Fitting a nanobody to a VapC toxin

The surface this nanobody covers is a patch of helices and neighbouring loops, where charged side chains lie alongside a tyrosine and exposed leucines. It belongs to a bacterial VapC family toxin from a type II toxin-antitoxin system. All the structures and binding effects described here come from computation, and none has been measured.

Target sequence: MIVLDASAAIDYLVDGGERGDWVRERLPRGAGLAAPHVIDLEVVSGLRRLLACADVTRRQAENGLTDFGELHLTRYPMTIFLDRIWRLRTMLTPYDAAYVALGEALGSPLLTTDARLQAHGHRAAIVAFPG

Starting nanobody: DVQLVESGGGSVQAGGSLRLSCAASGRKVSHLTVAWFRQAPGKEREFVVAIRASLDSTSYADSVKGRFTISVDNAKDTVYLQMNSLKPEDTAVYYCAARIGISTREEQMEYWGLGTQVTVSS

A model of the two together, with the target as the first chain:
């Protein structure tokens, strides 16, 4: 079981370079992927931003959404984590804290391509793209 | 740039076996979704089987399930299709295709081989 954040999901789906390949090498064989429900909106928002910046074509973004819908991902509601998210508020945004809280609860590493998530002061194992 | 080269096609009697190979170059096969499609004369090209190495996931068309097995040799960047219990209906040109991503839809495939002929006689 690996907790997948939106940055790693987006890079897996659309990046043919180093970040995407790094994620592809670290996805669990049959162990499964987990995320907060909010990942759905974050992926859409991220693909929209990449399209607006011309970092992807419209076709690539649409294929990415189709692929995301086919990704087998167990989604978790965040209501049960609100207390933990609140306690993390001085270090992390609520969005980042949701992934961290899930990782702590599942005892699972959090896979990210966003190096800013390597904050201290929590118990989640962070696996981050080094660049 | 990815290139795909199929081999292993030929003629066989019904009930026989063949093994097709798809050698990839330009990118590690472990980073790709690789699929086999086939096209019989006068018919639309159809999905046969796919493997998504990063997810350790395979998909089979109902018509080949239990008879065909897809596998990968990552060291050789080669995908294999073992075809057992072949039927005359399996006669087609078999194409290897690949993409970055998950979906195995034909229109989303980014790279295509030239195909290899499989003929199954009664």
């Amino acid at each position: 079981m690996i907790v997948l954040d939106a940055s790693a999901a987006i890079d897996y789906l659309v990046d043919g370079g180093e970040r995407g390949d790094w994620v592809r090498e670290r996805l669990p064989r049959g162990a499964g992927l987990a995320a907060p429900h909010v990942i759905d909106l974050e992926v859409v928002s991220g693909l929209r931003r990449l399209l607006a910046c011309a970092d992807v074509t419209r076709r690539q973004a649409e294929n990415g959404l189709t692929d995301f819908g086919e990704l087998h991902l167990t989604r978790y509601p965040m209501t049960i984590f609100l207390d933990r998210i609140w306690r993390l508020r001085t270090m992390l945004t609520p969005y980042d804290a949701a992934y961290v809280a899930l990782g702590e609860a599942l005892g699972s590493p959090l896979l990210t391509t966003d190096a800013r998530l390597q904050a201290h002061g929590h118990r989640a194992a962070i696996v981050a793209f080094p660049g | 740039d990815v290139q795909l080269v199929e081999s292993g096609g030929g003629s066989v009697q019904a009930g026989g076996s063949l093994r097709l190979s798809c050698a990839a170059s330009g990118r590690k096969v472990s980073h790709l979704t690789v699929a086999w499609f086939r096209q019989a004369p006068g018919k639309e090209r159809e999905f046969v089987v796919a493997i998504r190495a990063s997810l350790d996931s395979t998909s089979y068309a109902d018509s080949v399930k239990g008879r065909f097995t897809i596998s990968v040799d990552n060291a050789k960047d080669t995908v294999y299709l073992q075809m057992n219990s072949l039927k005359p209906e399996d006669t087609a040109v078999y194409y290897c295709a690949a993409r970055i991503g998950i979906s195995t839809r034909e229109e989303q495939m980014e790279y295509w081989g030239l195909g290899t002929q499989v003929t199954v006689s009664s």

Residues are numbered sequentially along each chain, without an antibody numbering scheme. Each step makes substitutions in the nanobody's binding loops (CDRs) and is compared with the parent, the best design so far.

1. Problem: What happens when H31->D in CDR1 is combined with R99->H in CDR3? Solution: The pair is predicted to be strongly deleterious. In the parent, H31 hydrogen bonds to the target's D21 and E25 and rests against them and R24, while R99 forms a salt bridge with the target's D67. The variant cannot be placed reliably. Aspartate near acidic residues and the loss of arginine's charge could both hurt, but this step cannot separate them.

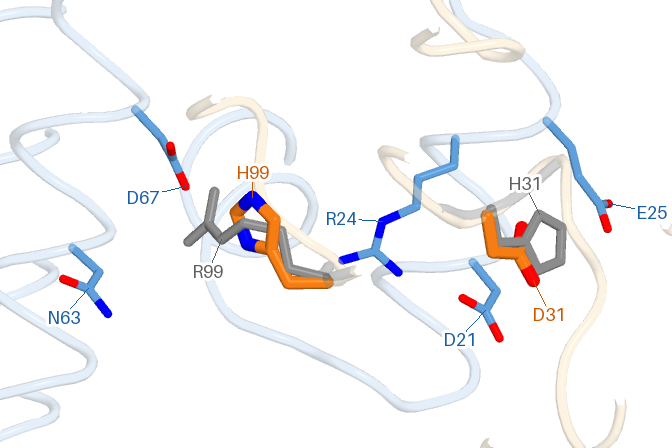
H31->D and R99->H laid onto the parent's pose near target D21, R24, E25 and D67, with old side chains gray, new ones orange and target residues blue. The close-ups each come from a single predicted structure, whose polar contacts are dashed; the text goes by what most predictions agree on, which may be fewer bonds.

2. Problem: How does the smaller side chain of I102->V fare in CDR3? Solution: The predicted effect is negative. I102 lies against the target's Y12, D67 and L71, and its backbone hydrogen bonds to D67. Valine keeps that bond but trades L71 for E70, suggesting it is too short to reach its hydrophobic partner. The nanobody's H31 also loses its bond to target D21.

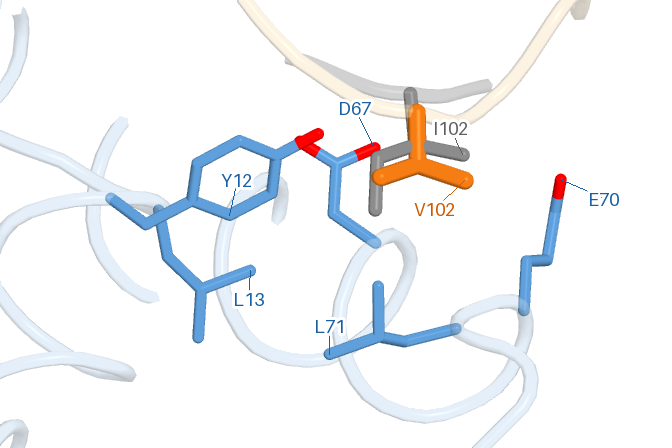
I102->V with target Y12, D67, E70 and L71.

3. Problem: What about I102->L, which changes the branching at constant size? Solution: This is predicted to be deleterious. Leucine keeps isoleucine's partners and backbone bond. Nearby, the target's E70 loses its hydrogen bond with the nanobody's S103 and gains a salt bridge with its R52. The contacts offer no clear explanation, though isoleucine's shape may simply fit better.

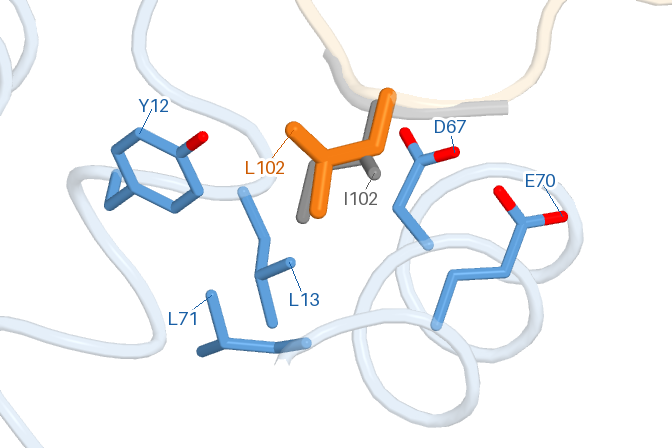
I102->L with target Y12, D67, E70 and L71.

4. Problem: What does H31->A do in CDR1? Solution: Its predicted effect is strongly negative, and no dependable bound arrangement emerges. A methyl group cannot reproduce histidine's hydrogen bonds to the target's D21 and E25, or cover the same surface. Since this substitution comes alone, it points to H31 as an anchor.

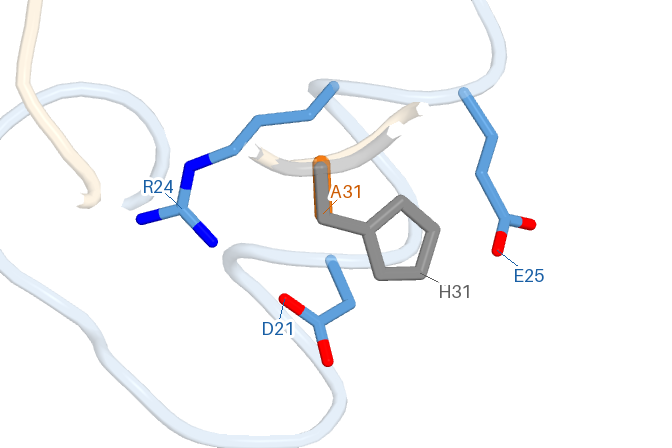
H31->A with target D21, R24 and E25.

5. Problem: How does S54->T in CDR2 work together with I102->V? Solution: The combination is predicted to be deleterious. S54 hydrogen bonds to the target's Y12 and touches R24, whereas threonine here touches R24 and L27 without that bond. V102 again exchanges target L71 for E70. Valine was already unfavourable alone, so threonine's own effect remains unclear.

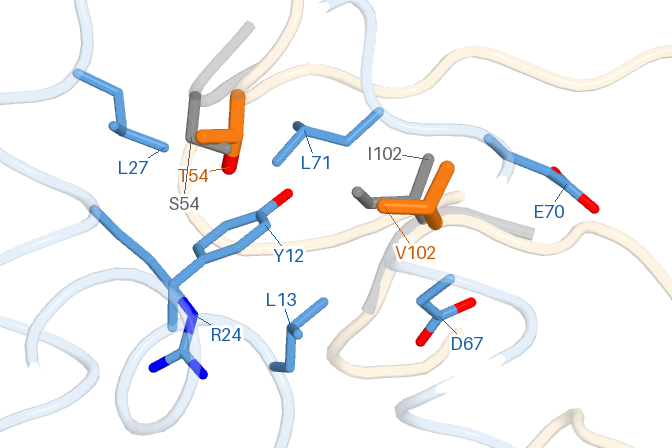
S54->T and I102->V with target Y12, R24, L27, D67, E70 and L71.

6. Problem: What follows from R52->Y in CDR2? Solution: A large negative effect is predicted. R52 only grazes the target's E70, and tyrosine makes no lasting target contact. The nanobody's S103 loses its bond to E70, while its D56 gains a salt bridge with target R29. These changes hardly explain the size of the drop. Arginine may supply useful positive charge near E70 or support the loops.

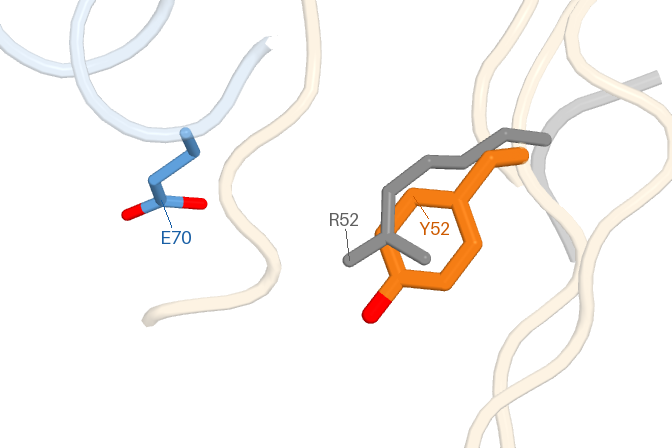
R52->Y with target E70.

7. Problem: How does the bulky ring of L55->W fare in CDR2? Solution: It is predicted to be deleterious. L55 sits against the target's L71, and tryptophan adds L27 and L33. However, the nanobody's S54 loses its bond to Y12 and its contact with R24, and H31 loses its bond to D21. The ring appears to gain hydrophobic surface by displacing other parts of the interface.

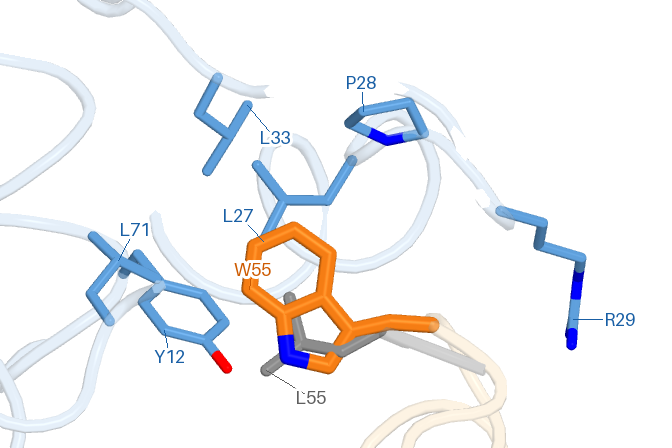
L55->W with target Y12, L27, L33 and L71.

8. Problem: And the isomer swap L55->I? Solution: The predicted effect is negative. Isoleucine meets the target's L27 in place of L71, and the nanobody's S54 again loses its bond to Y12. Both replacements at position 55 disturb this neighbour, so leucine's shape probably helps seat the loop.

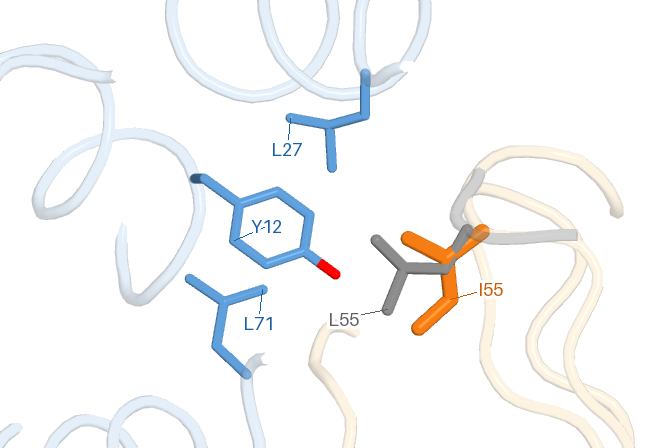
L55->I with target Y12, L27 and L71.

9. Problem: What does I100->L do in CDR3? Solution: This substitution is predicted to be beneficial. I100 merely brushes the target's G16, R24 and D67, while leucine settles against R24. Branching farther from the backbone may let it meet the hydrocarbon portion of arginine's side chain. L100 is carried forward in the new parent.

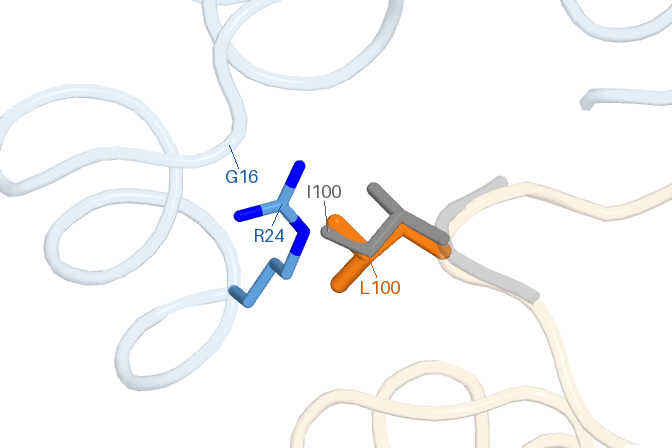
I100->L with target G16 and R24.

10. Problem: What happens when A53->N accompanies S54->T in CDR2? Solution: Together they have a positive predicted effect. A53 lightly touches the target's R29, and asparagine has no persistent contact in this model. In the current parent, S54 only rests against target R24. Threonine keeps that contact and both hydrogen bonds to and presses against Y12, plausibly using its hydroxyl and extra methyl group. Neither substitution is tested alone, so the credit belongs to the pair, and both enter the parent.

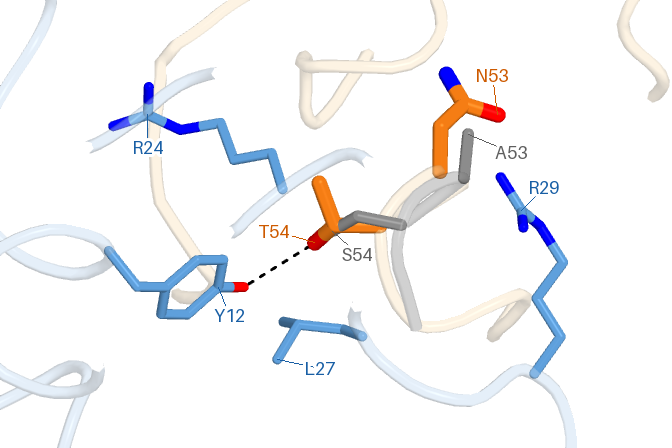
A53->N and S54->T with target Y12, R24, L27 and R29.

11. Problem: What is the effect of removing a CDR2 charge with D56->S? Solution: The change is predicted to be neutral. D56 lies against the target's R29, which serine only skims. That contact seems to contribute little despite the opposite charges. The parent keeps D56.

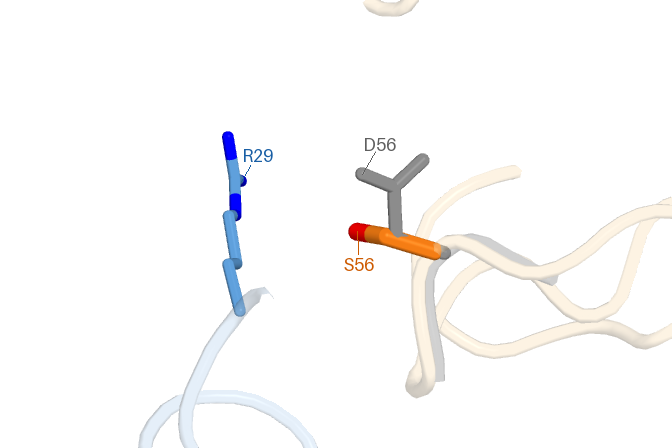
D56->S with target R29.

12. Problem: How does H31->S in CDR1 fare alongside L100->Y in CDR3? Solution: The prediction is strongly negative, and the binding geometry becomes uncertain. Serine is probably too short to replace histidine's bonds to the target's D21 and E25, and tyrosine may crowd the spot where leucine meets target R24. Losing histidine could suffice, as step 4 suggests, so tyrosine cannot be judged separately.

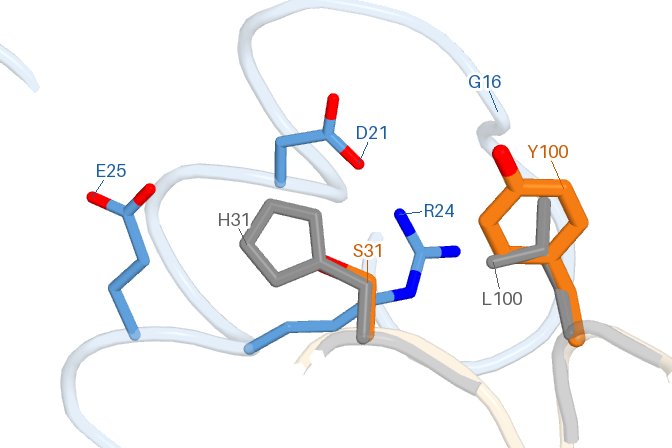
H31->S and L100->Y laid onto the parent's pose near target G16, D21, R24 and E25.

13. Problem: What comes of Q108->M in CDR3? Solution: Methionine is predicted to be beneficial. Q108 touches and hydrogen bonds to the target's N63. Methionine gives up the bond but lies along both N63 and T66. Its flexible, nonpolar chain may gain more from covering this helix than glutamine gains from a bond that competes with water. M108 joins the parent.

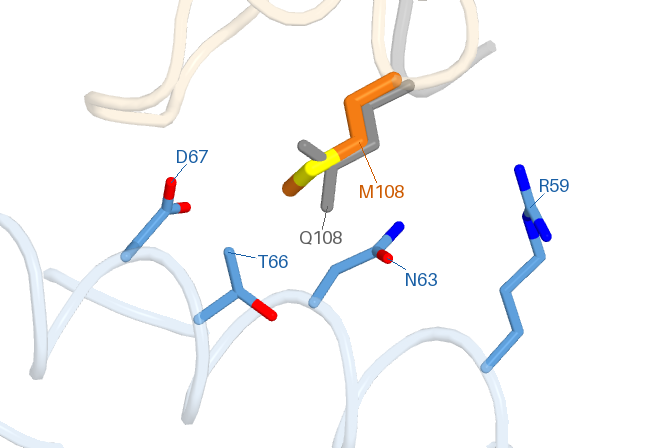
Q108->M with target R59, N63, T66 and D67.

14. Problem: What do N53->S and T54->I do together in CDR2? Solution: Their predicted effect is negative. In this parent, N53 and T54 both make backbone hydrogen bonds to the target's R29. These disappear, and isoleucine, lacking a hydroxyl, also loses the bond to Y12, although it touches Y12, R24 and L27. The nanobody's H31 loses its bond to D21 and L55 leaves L71, while R52 gains a salt bridge with E70. The loop seems to shift, but either substitution could be responsible.

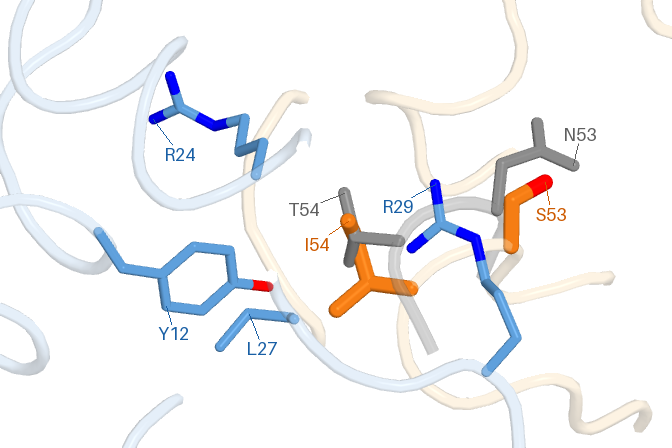
N53->S and T54->I with target Y12, R24, L27 and R29.

15. Problem: How does the hydrophobic substitution S103->L fare in CDR3? Solution: It is predicted to be strongly deleterious. S103 hydrogen bonds to the target's E70 and, through its backbone, to D67. Leucine keeps the backbone bond but only leans on E70 and T66, and the nanobody's M108 loses contact with T66. It probably deprives a carboxylate of a polar partner while crowding methionine.

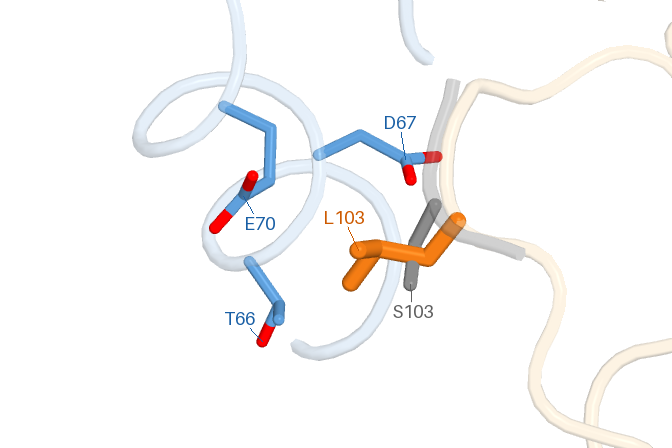
S103->L with target T66, D67 and E70.

The best design is the parent from step 13, carrying A53->N, S54->T, I100->L and Q108->M. Its interface is modelled with confidence, and its predicted binding is far better than that of the starting nanobody.

Final nanobody: DVQLVESGGGSVQAGGSLRLSCAASGRKVSHLTVAWFRQAPGKEREFVVAIRNTLDSTSYADSVKGRFTISVDNAKDTVYLQMNSLKPEDTAVYYCAARLGISTREEMMEYWGLGTQVTVSS

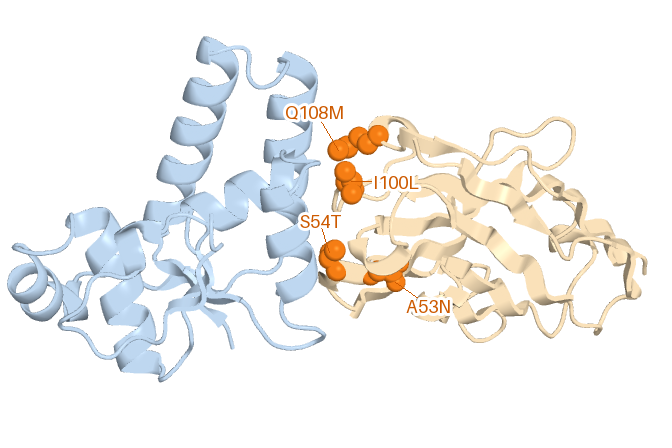
The final complex, with the target pale blue, the nanobody pale orange and side chains that differ from the start as orange spheres.

What does this target want from a binder? The predictions favour hydrogen bond donors and positive charge facing its acidic residues: H31 at target D21 and E25, and the small, polar S103 at E70. They also favour keeping R52, although its direct contact is faint. The nanobody's R27, K28, R99 and R105 form modelled salt bridges with D21, E25, D67 and E70 respectively, but none is tested alone.

Among these polar contacts, the predictions favour nonpolar side chains of particular shapes: L55 at target L71, I102 at Y12 and L71, L100 at R24, and M108 along N63 and T66. They prefer N53 and T54 as a pair, with threonine's hydroxyl reaching Y12, while position 56 tolerates serine. They argue against shrinking H31, putting tyrosine at 52, resizing or rebranching L55 and I102, and replacing the hydroxyl-bearing S103 with leucine. Added hydrophobic contact appears to pay only where the surrounding interface stays in place.